Researcher: The binder covers a patch of loops, short strands and helices on a gp6-like phage head-tail connector protein from Streptomycetaceae, where arginines mingle with nonpolar side chains.

The target: MFVTVDDVVARLGRPVADDAERARILAYIEDATALVLDWCQTDFQQHQAETFELLVEGGQVDIPPRYLPGLSVASVALDGRPLSVDEWRVLGRTLYLRRGPVTGLVTLIASWGRPSVPPVIRQVIASEVIRWLAVSPGTVLEKTGELEVQYAPAANFAGLSLAAKDSLKRYRKRATTIALHRTRTVRPGGEEVTWPCSTTT

The starting 79-residue minibinder: MSKLEKFRKYLIENLDLEDGDVEYGQYYGITTFDLYIGDRPFEFEIEDYDLDDYDLDDEDDKEKLYQLFLKAYNEDINQ

Backbone model:
Amino acid sequence: MFVTVDDVVARLGRPVADDAERARILAYIEDATALVLDWCQTDFQQHQAETFELLVEGGQVDIPPRYLPGLSVASVALDGRPLSVDEWRVLGRTLYLRRGPVTGLVTLIASWGRPSVPPVIRQVIASEVIRWLAVSPGTVLEKTGELEVQYAPAANFAGLSLAAKDSLKRYRKRATTIALHRTRTVRPGGEEVTWPCSTTT
Amino acid sequence: MSKLEKFRKYLIENLDLEDGDVEYGQYYGITTFDLYIGDRPFEFEIEDYDLDDYDLDDEDDKEKLYQLFLKAYNEDINQ
């Protein structure tokens, strides 16, 4: 869990009223965390030696952003056949196979992600929980000269606030790359390095 | 020209690379620059939050980021 009840209480500016409020804070942390991870389409965690499959076409495949950043590929198999390290390479988000324009199912064993959650993720979760507490069923609006007991509908904050979404904008799944498909080139007097080109039919 | 394209070009120029030797991307708040220097791959990673502190239209800031890159690269090749 990225945020604890104590993390929320430190930002709340008042003590927790009772055990019921403490339990509600915990439930809100779980809900806000799920919304943030769903919004960003990542778990912000380190993944070690996990397996996934990609369909390669034309001897290459773009690796989905969920497996980036920090990708370190330990092994690749094509249609169940393990490839030697000389038979594949990864540059940025693209896996290339040496054999040219093949189509098949590649199985990767790889590590990716980040060692720690960004501080802004924790801040957004805590801020959303505090916002929800301020408008939740336990919130009472008092007016000078008039006492109204009114519960803000809990269902009205079934999503992240606009402020939260704006703060998370850079952490949402984004893919910005320049395709680095080196066409085969024979330099005067040099050796050609042959890797599949993206434009072969 | 985007901030990332400016730094990609700076890397190409300072490392005497080809245009296809440097790629970049942004994923979940991290910017990566992936390079081939010679036949050796290297990935430079920086948190977008930290990258925001650099104005890549300012030559001093561009050079500071480049020095951060060089530090990471030198650590990589000396492992």

Modeller: Each effect comes from comparing predicted interfaces, so structures and outcomes alike are computed, not measured. Every round mutates the best binder so far, the working design, and is judged against it.

Researcher: If E23D were made in strand 1, would you call the result a stronger or weaker binder?

Modeller: Neither; predicted binding is comparable, so E23 stays. The glutamate grazes target L91, G92, R93, T177 and I178. The shorter aspartate keeps the charge and rests against target H181.

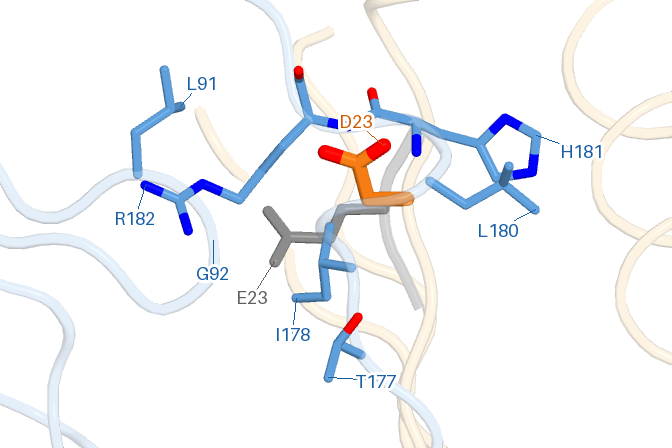
E23D near target I178 and H181, with the old side chain gray, the new orange and target residues blue. Here and below, any dashes link polar atoms that lie close in one sampled model; a bond that most other predictions lack is treated as absent in the text.

Researcher: Does Y36L, in strand 2, hurt binding?

Modeller: No, it is predicted to help, and joins the working design. Tyrosine hydrogen-bonds to target R89 and lies against R89 and L91; the smaller leucine only brushes target R184. Binder Y28 gains contact with target P69, so the benefit may be indirect.

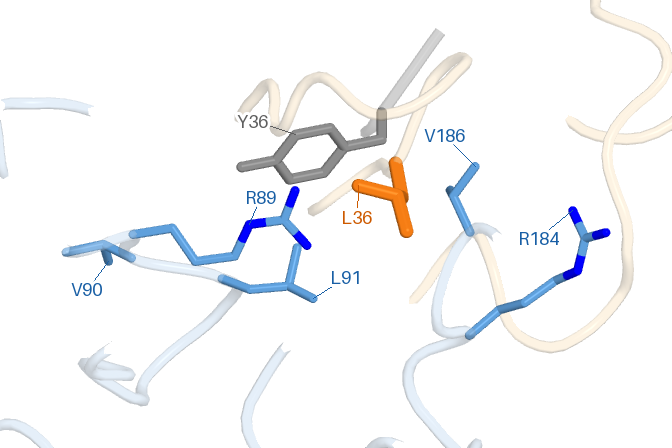
Y36L beside target R89, L91 and R184.

Researcher: Good or bad for binding: Y27S, in strand 1?

Modeller: Very bad, by prediction. The ring lies against target L68, whereas the serine variant cannot be placed reliably. A small polar side chain probably leaves that nonpolar surface uncovered.

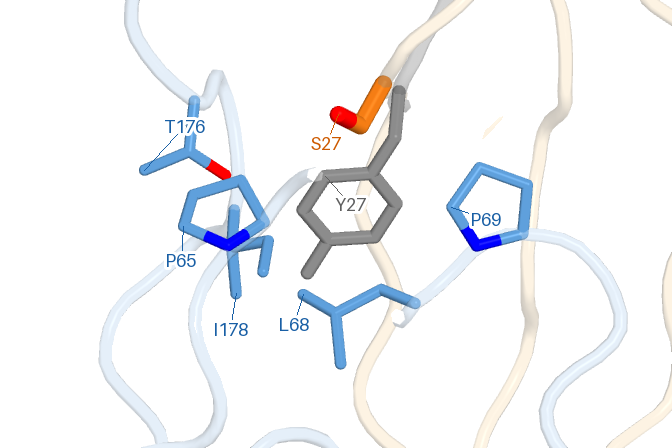
Y27S overlaid on the earlier pose, near target P65, L68 and P69.

Researcher: Does Q26N+E47W, in strands 1 and 3, reduce affinity?

Modeller: Yes, predicted affinity falls sharply. Binder Q26 touches and hydrogen-bonds to target R174, while binder E47 forms a salt bridge with target R114. The variant's placement is uncertain. Either the shortened amide or the bulky, uncharged tryptophan could be responsible.

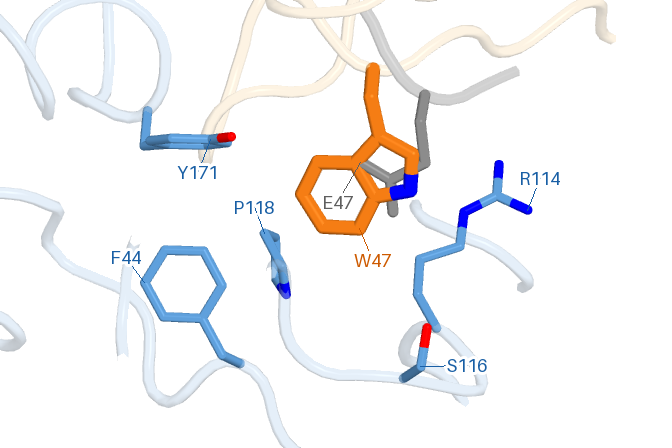
E47W near target F44, R114 and Y171.

Researcher: If the binder carried T32I in strand 2, would binding get stronger?

Modeller: Yes, much stronger in the prediction, and the working design takes it. Threonine has no consistent partner, while isoleucine settles against target L68, plausibly burying more nonpolar surface. Binder Q26 also gains contact with target K173, and binder Y28 leaves target P69.

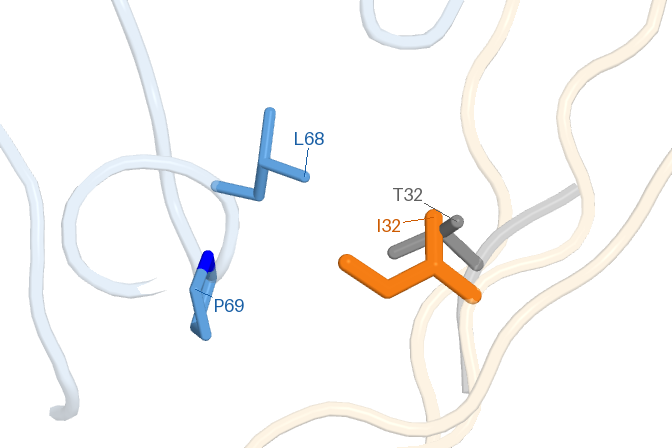
T32I beside target L68 and P69.

Researcher: Quick question: does D48H, in helix 2, make it bind better?

Modeller: No, it is expected to bind far worse, and no dependable complex emerges. Aspartate sits against target R170; a larger, mostly neutral histidine probably suits that positive neighbour less.

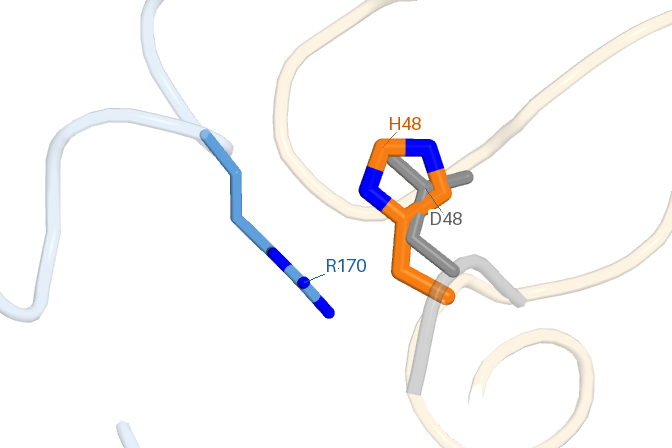
D48H overlaid on the earlier pose, beside target R170.

Researcher: With E23K+E45N, in strands 1 and 3, is the binder stronger or weaker?

Modeller: Much weaker, as modelled. In the working design, E23 now pairs with target R93 and touches A179, while binder E45 meets target P69 and hydrogen-bonds to the G70 backbone. The variant has no trustworthy pose. Lysine might repel target R93, but the two effects are inseparable here.

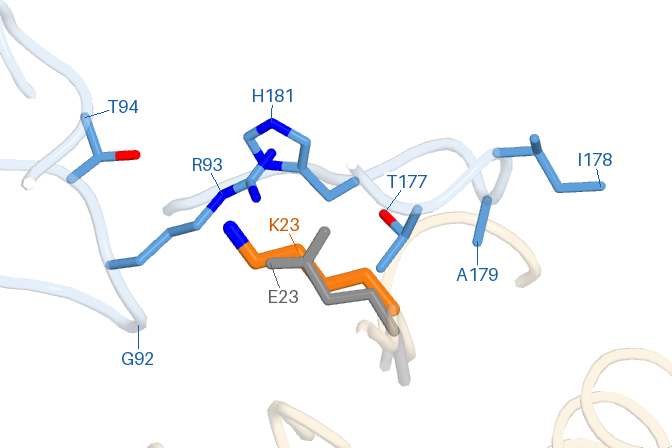
E23K near target R93 and A179.

Researcher: Does G20S+Y24Q, in a loop and strand 1, hurt binding?

Modeller: Yes, predicted binding suffers badly. Binder G20 skims target L180 and R182, and binder Y24 leans on target I178; the new contacts cannot be assigned confidently. Losing either glycine's backbone freedom or the ring's packing could explain it.

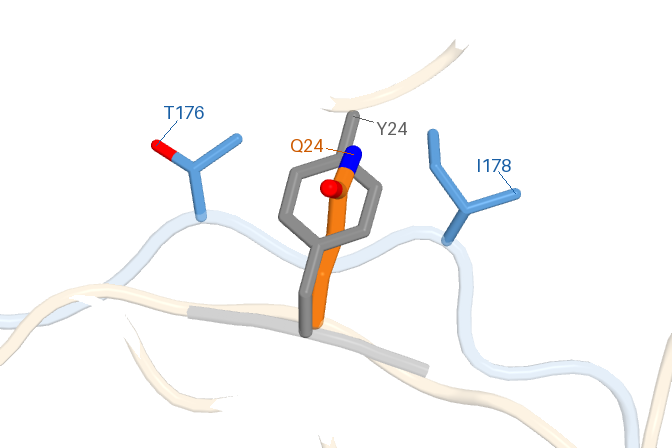
Y24Q overlaid on the earlier pose, near target T176 and I178.

Researcher: Is the loop mutation D39E good or bad for binding?

Modeller: Neither, by prediction, so D39 stays. Both residues hydrogen-bond to target R89 through their backbone, which may make side-chain length unimportant. Binder Q26 loses its contacts with target K173 at no evident cost.

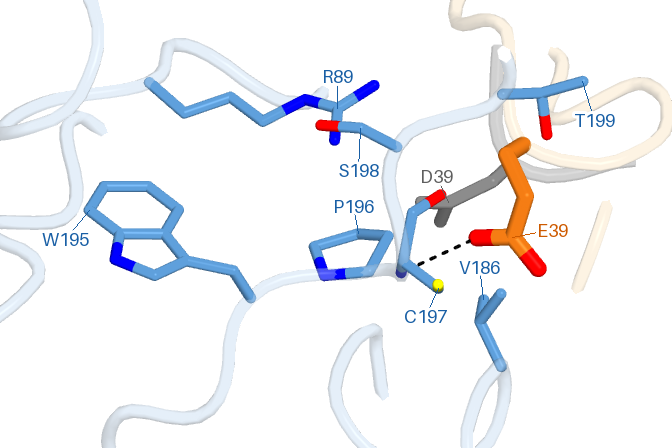
D39E near target R89 and S198.

Researcher: Does E18D, also in a loop, reduce affinity?

Modeller: No, computed affinity seems steady, and E18 stays. Neither acid holds a lasting target contact. Elsewhere, binder L36 gains packing against target L91, while binder Q26 and Y28 let go of target K173.

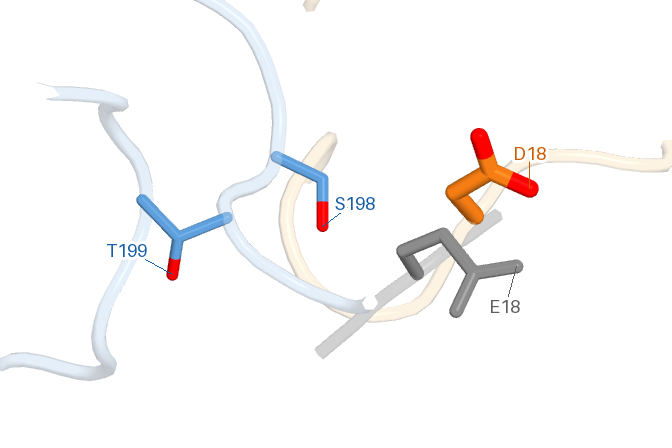
E18D with target S198 and T199.

Researcher: Would E23Q+Y28E, in strand 1 and the following loop, strengthen binding?

Modeller: No, it is predicted to weaken greatly, leaving the pose unresolved. Binder Y28 nestles among target T42, P65, R66 and R174, its backbone bonding to target R114 and K173. Glutamate probably cannot replace that broad ring, though E23Q also removes the charge that pairs with target R93.

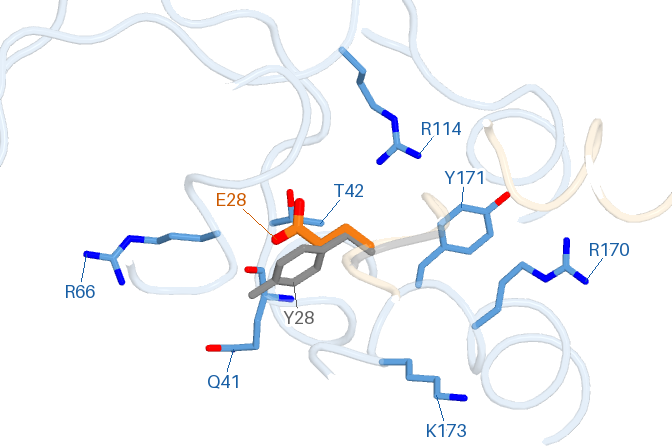
Y28E overlaid on the earlier pose, near target T42, R66 and R114.

Researcher: Does L36E+D52K, in strand 2 and helix 2, make it bind better?

Modeller: No, modelled binding is far worse, with no reliable placement. Binder L36 only skims target R89, L91 and R184, but binder D52 forms a salt bridge with target R170. Reversing that charge is a plausible cause, although L36E may contribute.

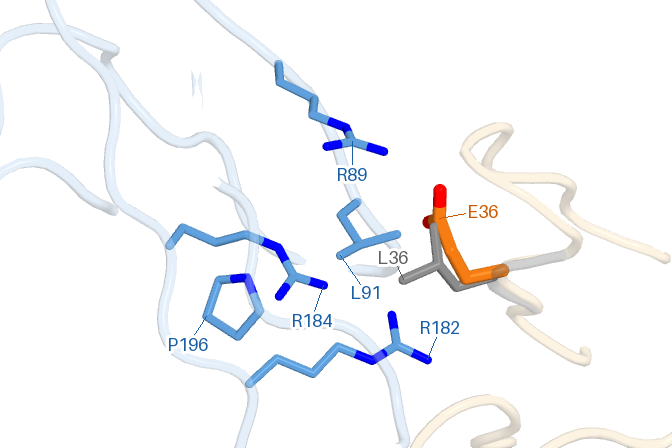
L36E overlaid on the earlier pose, near target R89, L91 and R184.

Researcher: Would you call the loop variant E18M stronger or weaker?

Modeller: Neither; it is predicted to be comparable, and is not kept. Glutamate has no stable partner, and methionine merely grazes target T200. Binder Q26 and Y28 trade contacts with target K173 for backbone bonds to target R174 and R172, respectively, perhaps an even exchange.

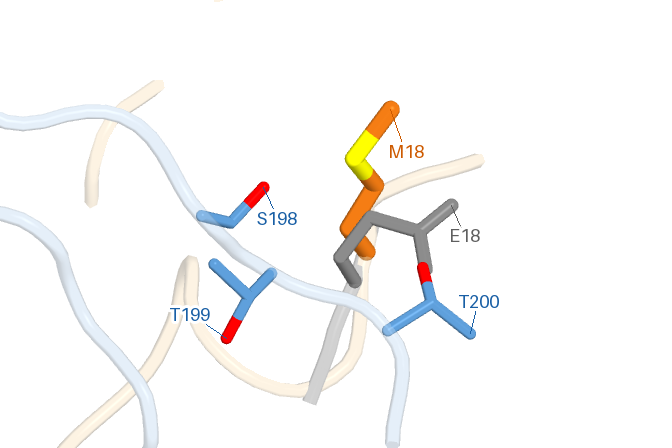
E18M near target T199 and T200.

Researcher: Does R8K, in helix 1, hurt binding?

Modeller: No, predicted binding is essentially unchanged, and R8 stays. Arginine touches target I178; lysine keeps the charge but not the contact. Binder Y24 and I30 also lose their packing against target I178 and P69, respectively, suggesting some tolerance there.

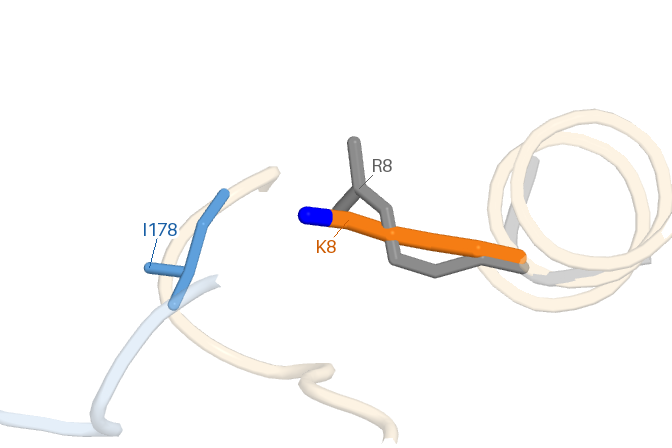
R8K beside target I178.

Researcher: Good or bad: L36Y+P41Y, in strands 2 and 3?

Modeller: Bad for predicted binding. Binder P41 rests on target R89 and L91; its replacement lies against L91 and G92, hydrogen-bonding to the latter's backbone. Binder Y36, like leucine, makes only glancing contacts, and binder D34 loses target G92. Undoing the helpful Y36L may be the cost, but P41Y is not tested alone.

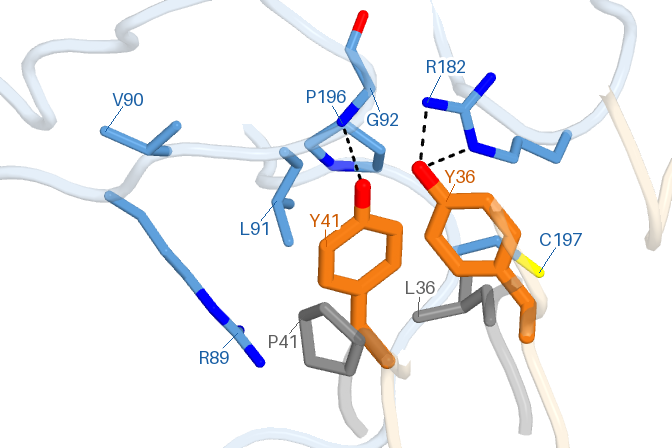
L36Y+P41Y near target R89, L91 and G92.

Researcher: Does D21G+E23K, in a loop and strand 1, reduce affinity?

Modeller: Yes, computed affinity drops steeply. Binder position 21 has no firm contact either way, while lysine loses E23's salt bridge to target R93 and contact with A179. The binder shifts, and its Q26 releases target K173 and A175. Charge repulsion could be responsible, as could a loop loosened by glycine.

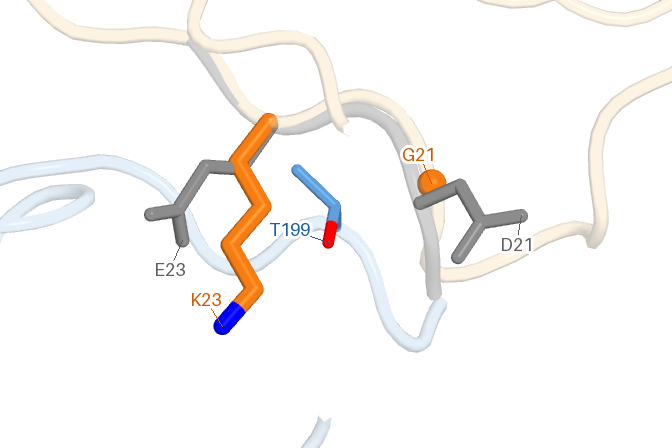
D21G+E23K with target T199, the old binder overlaid on the new pose.

Researcher: If the binder carried E47Q in strand 3, would binding get stronger?

Modeller: No, it is expected to weaken severely, with no convincing pose. Glutamine is about glutamate's size but cannot form its salt bridge with target R114, which suggests that the charge itself matters.

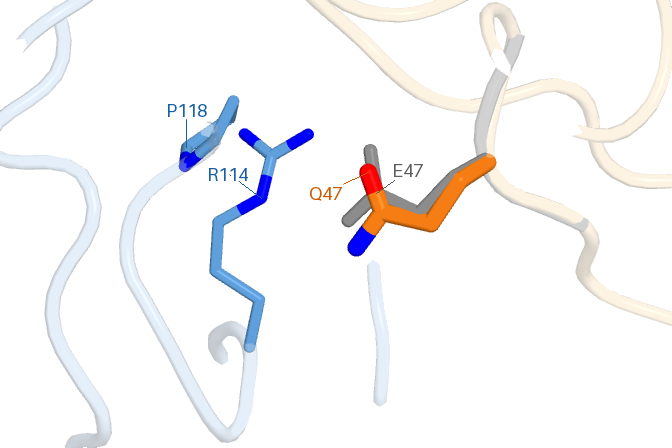
E47Q overlaid on the earlier pose, near target R114 and P118.

Researcher: Does E23L+E43R, in strands 1 and 3, make it bind better?

Modeller: Yes, predicted binding goes up, and both enter the working design. Leucine gives up the salt bridge to target R93 but still contacts A179. Where E43 only brushes target L71 and G92, the longer arginine hydrogen-bonds to the target backbone at L68 and G92. Among other rearrangements, binder D21 gains a salt bridge with target R182. Neither mutation can take sole credit.

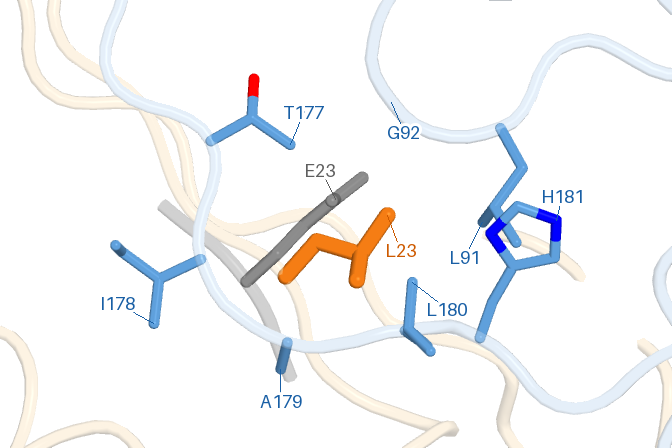
E23L near target I178 and A179.

Researcher: Which design ranks highest, and what does this target want?

Modeller: The one carrying E23L+T32I+Y36L+E43R, predicted to bind far better than the start, with a confidently modelled interface.

Its sequence: MSKLEKFRKYLIENLDLEDGDVLYGQYYGITIFDLLIGDRPFRFEIEDYDLDDYDLDDEDDKEKLYQLFLKAYNEDINQ

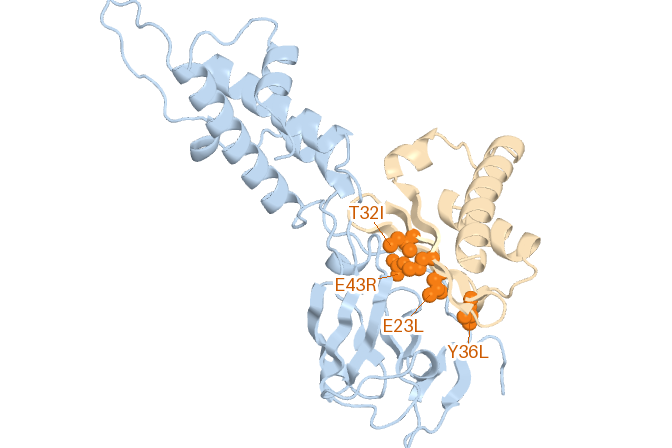
The final complex, with the target pale blue, the binder pale orange and side chains that differ from the start as orange spheres.

Modeller: The predictions favor a nonpolar centre, with binder Y27, Y28 and I32 covering target P65, L68 and P69. Beside it they favor acids: binder E47 for target R114, and binder D48 and D52 for target R170. Single mutations support binder positions 27, 32, 47 and 48; the case for 28 and 52 rests on contacts and paired mutations.

They also favor leucine over tyrosine at binder position 36, and L23 together with R43, so position 23 need not be acidic. Binder positions 8, 18 and 39 tolerate the substitutions tried. The predictions argue against replacing the central rings with polar side chains, neutralizing or reversing the acids facing target R114 and R170, and, less certainly, putting lysine at binder position 23.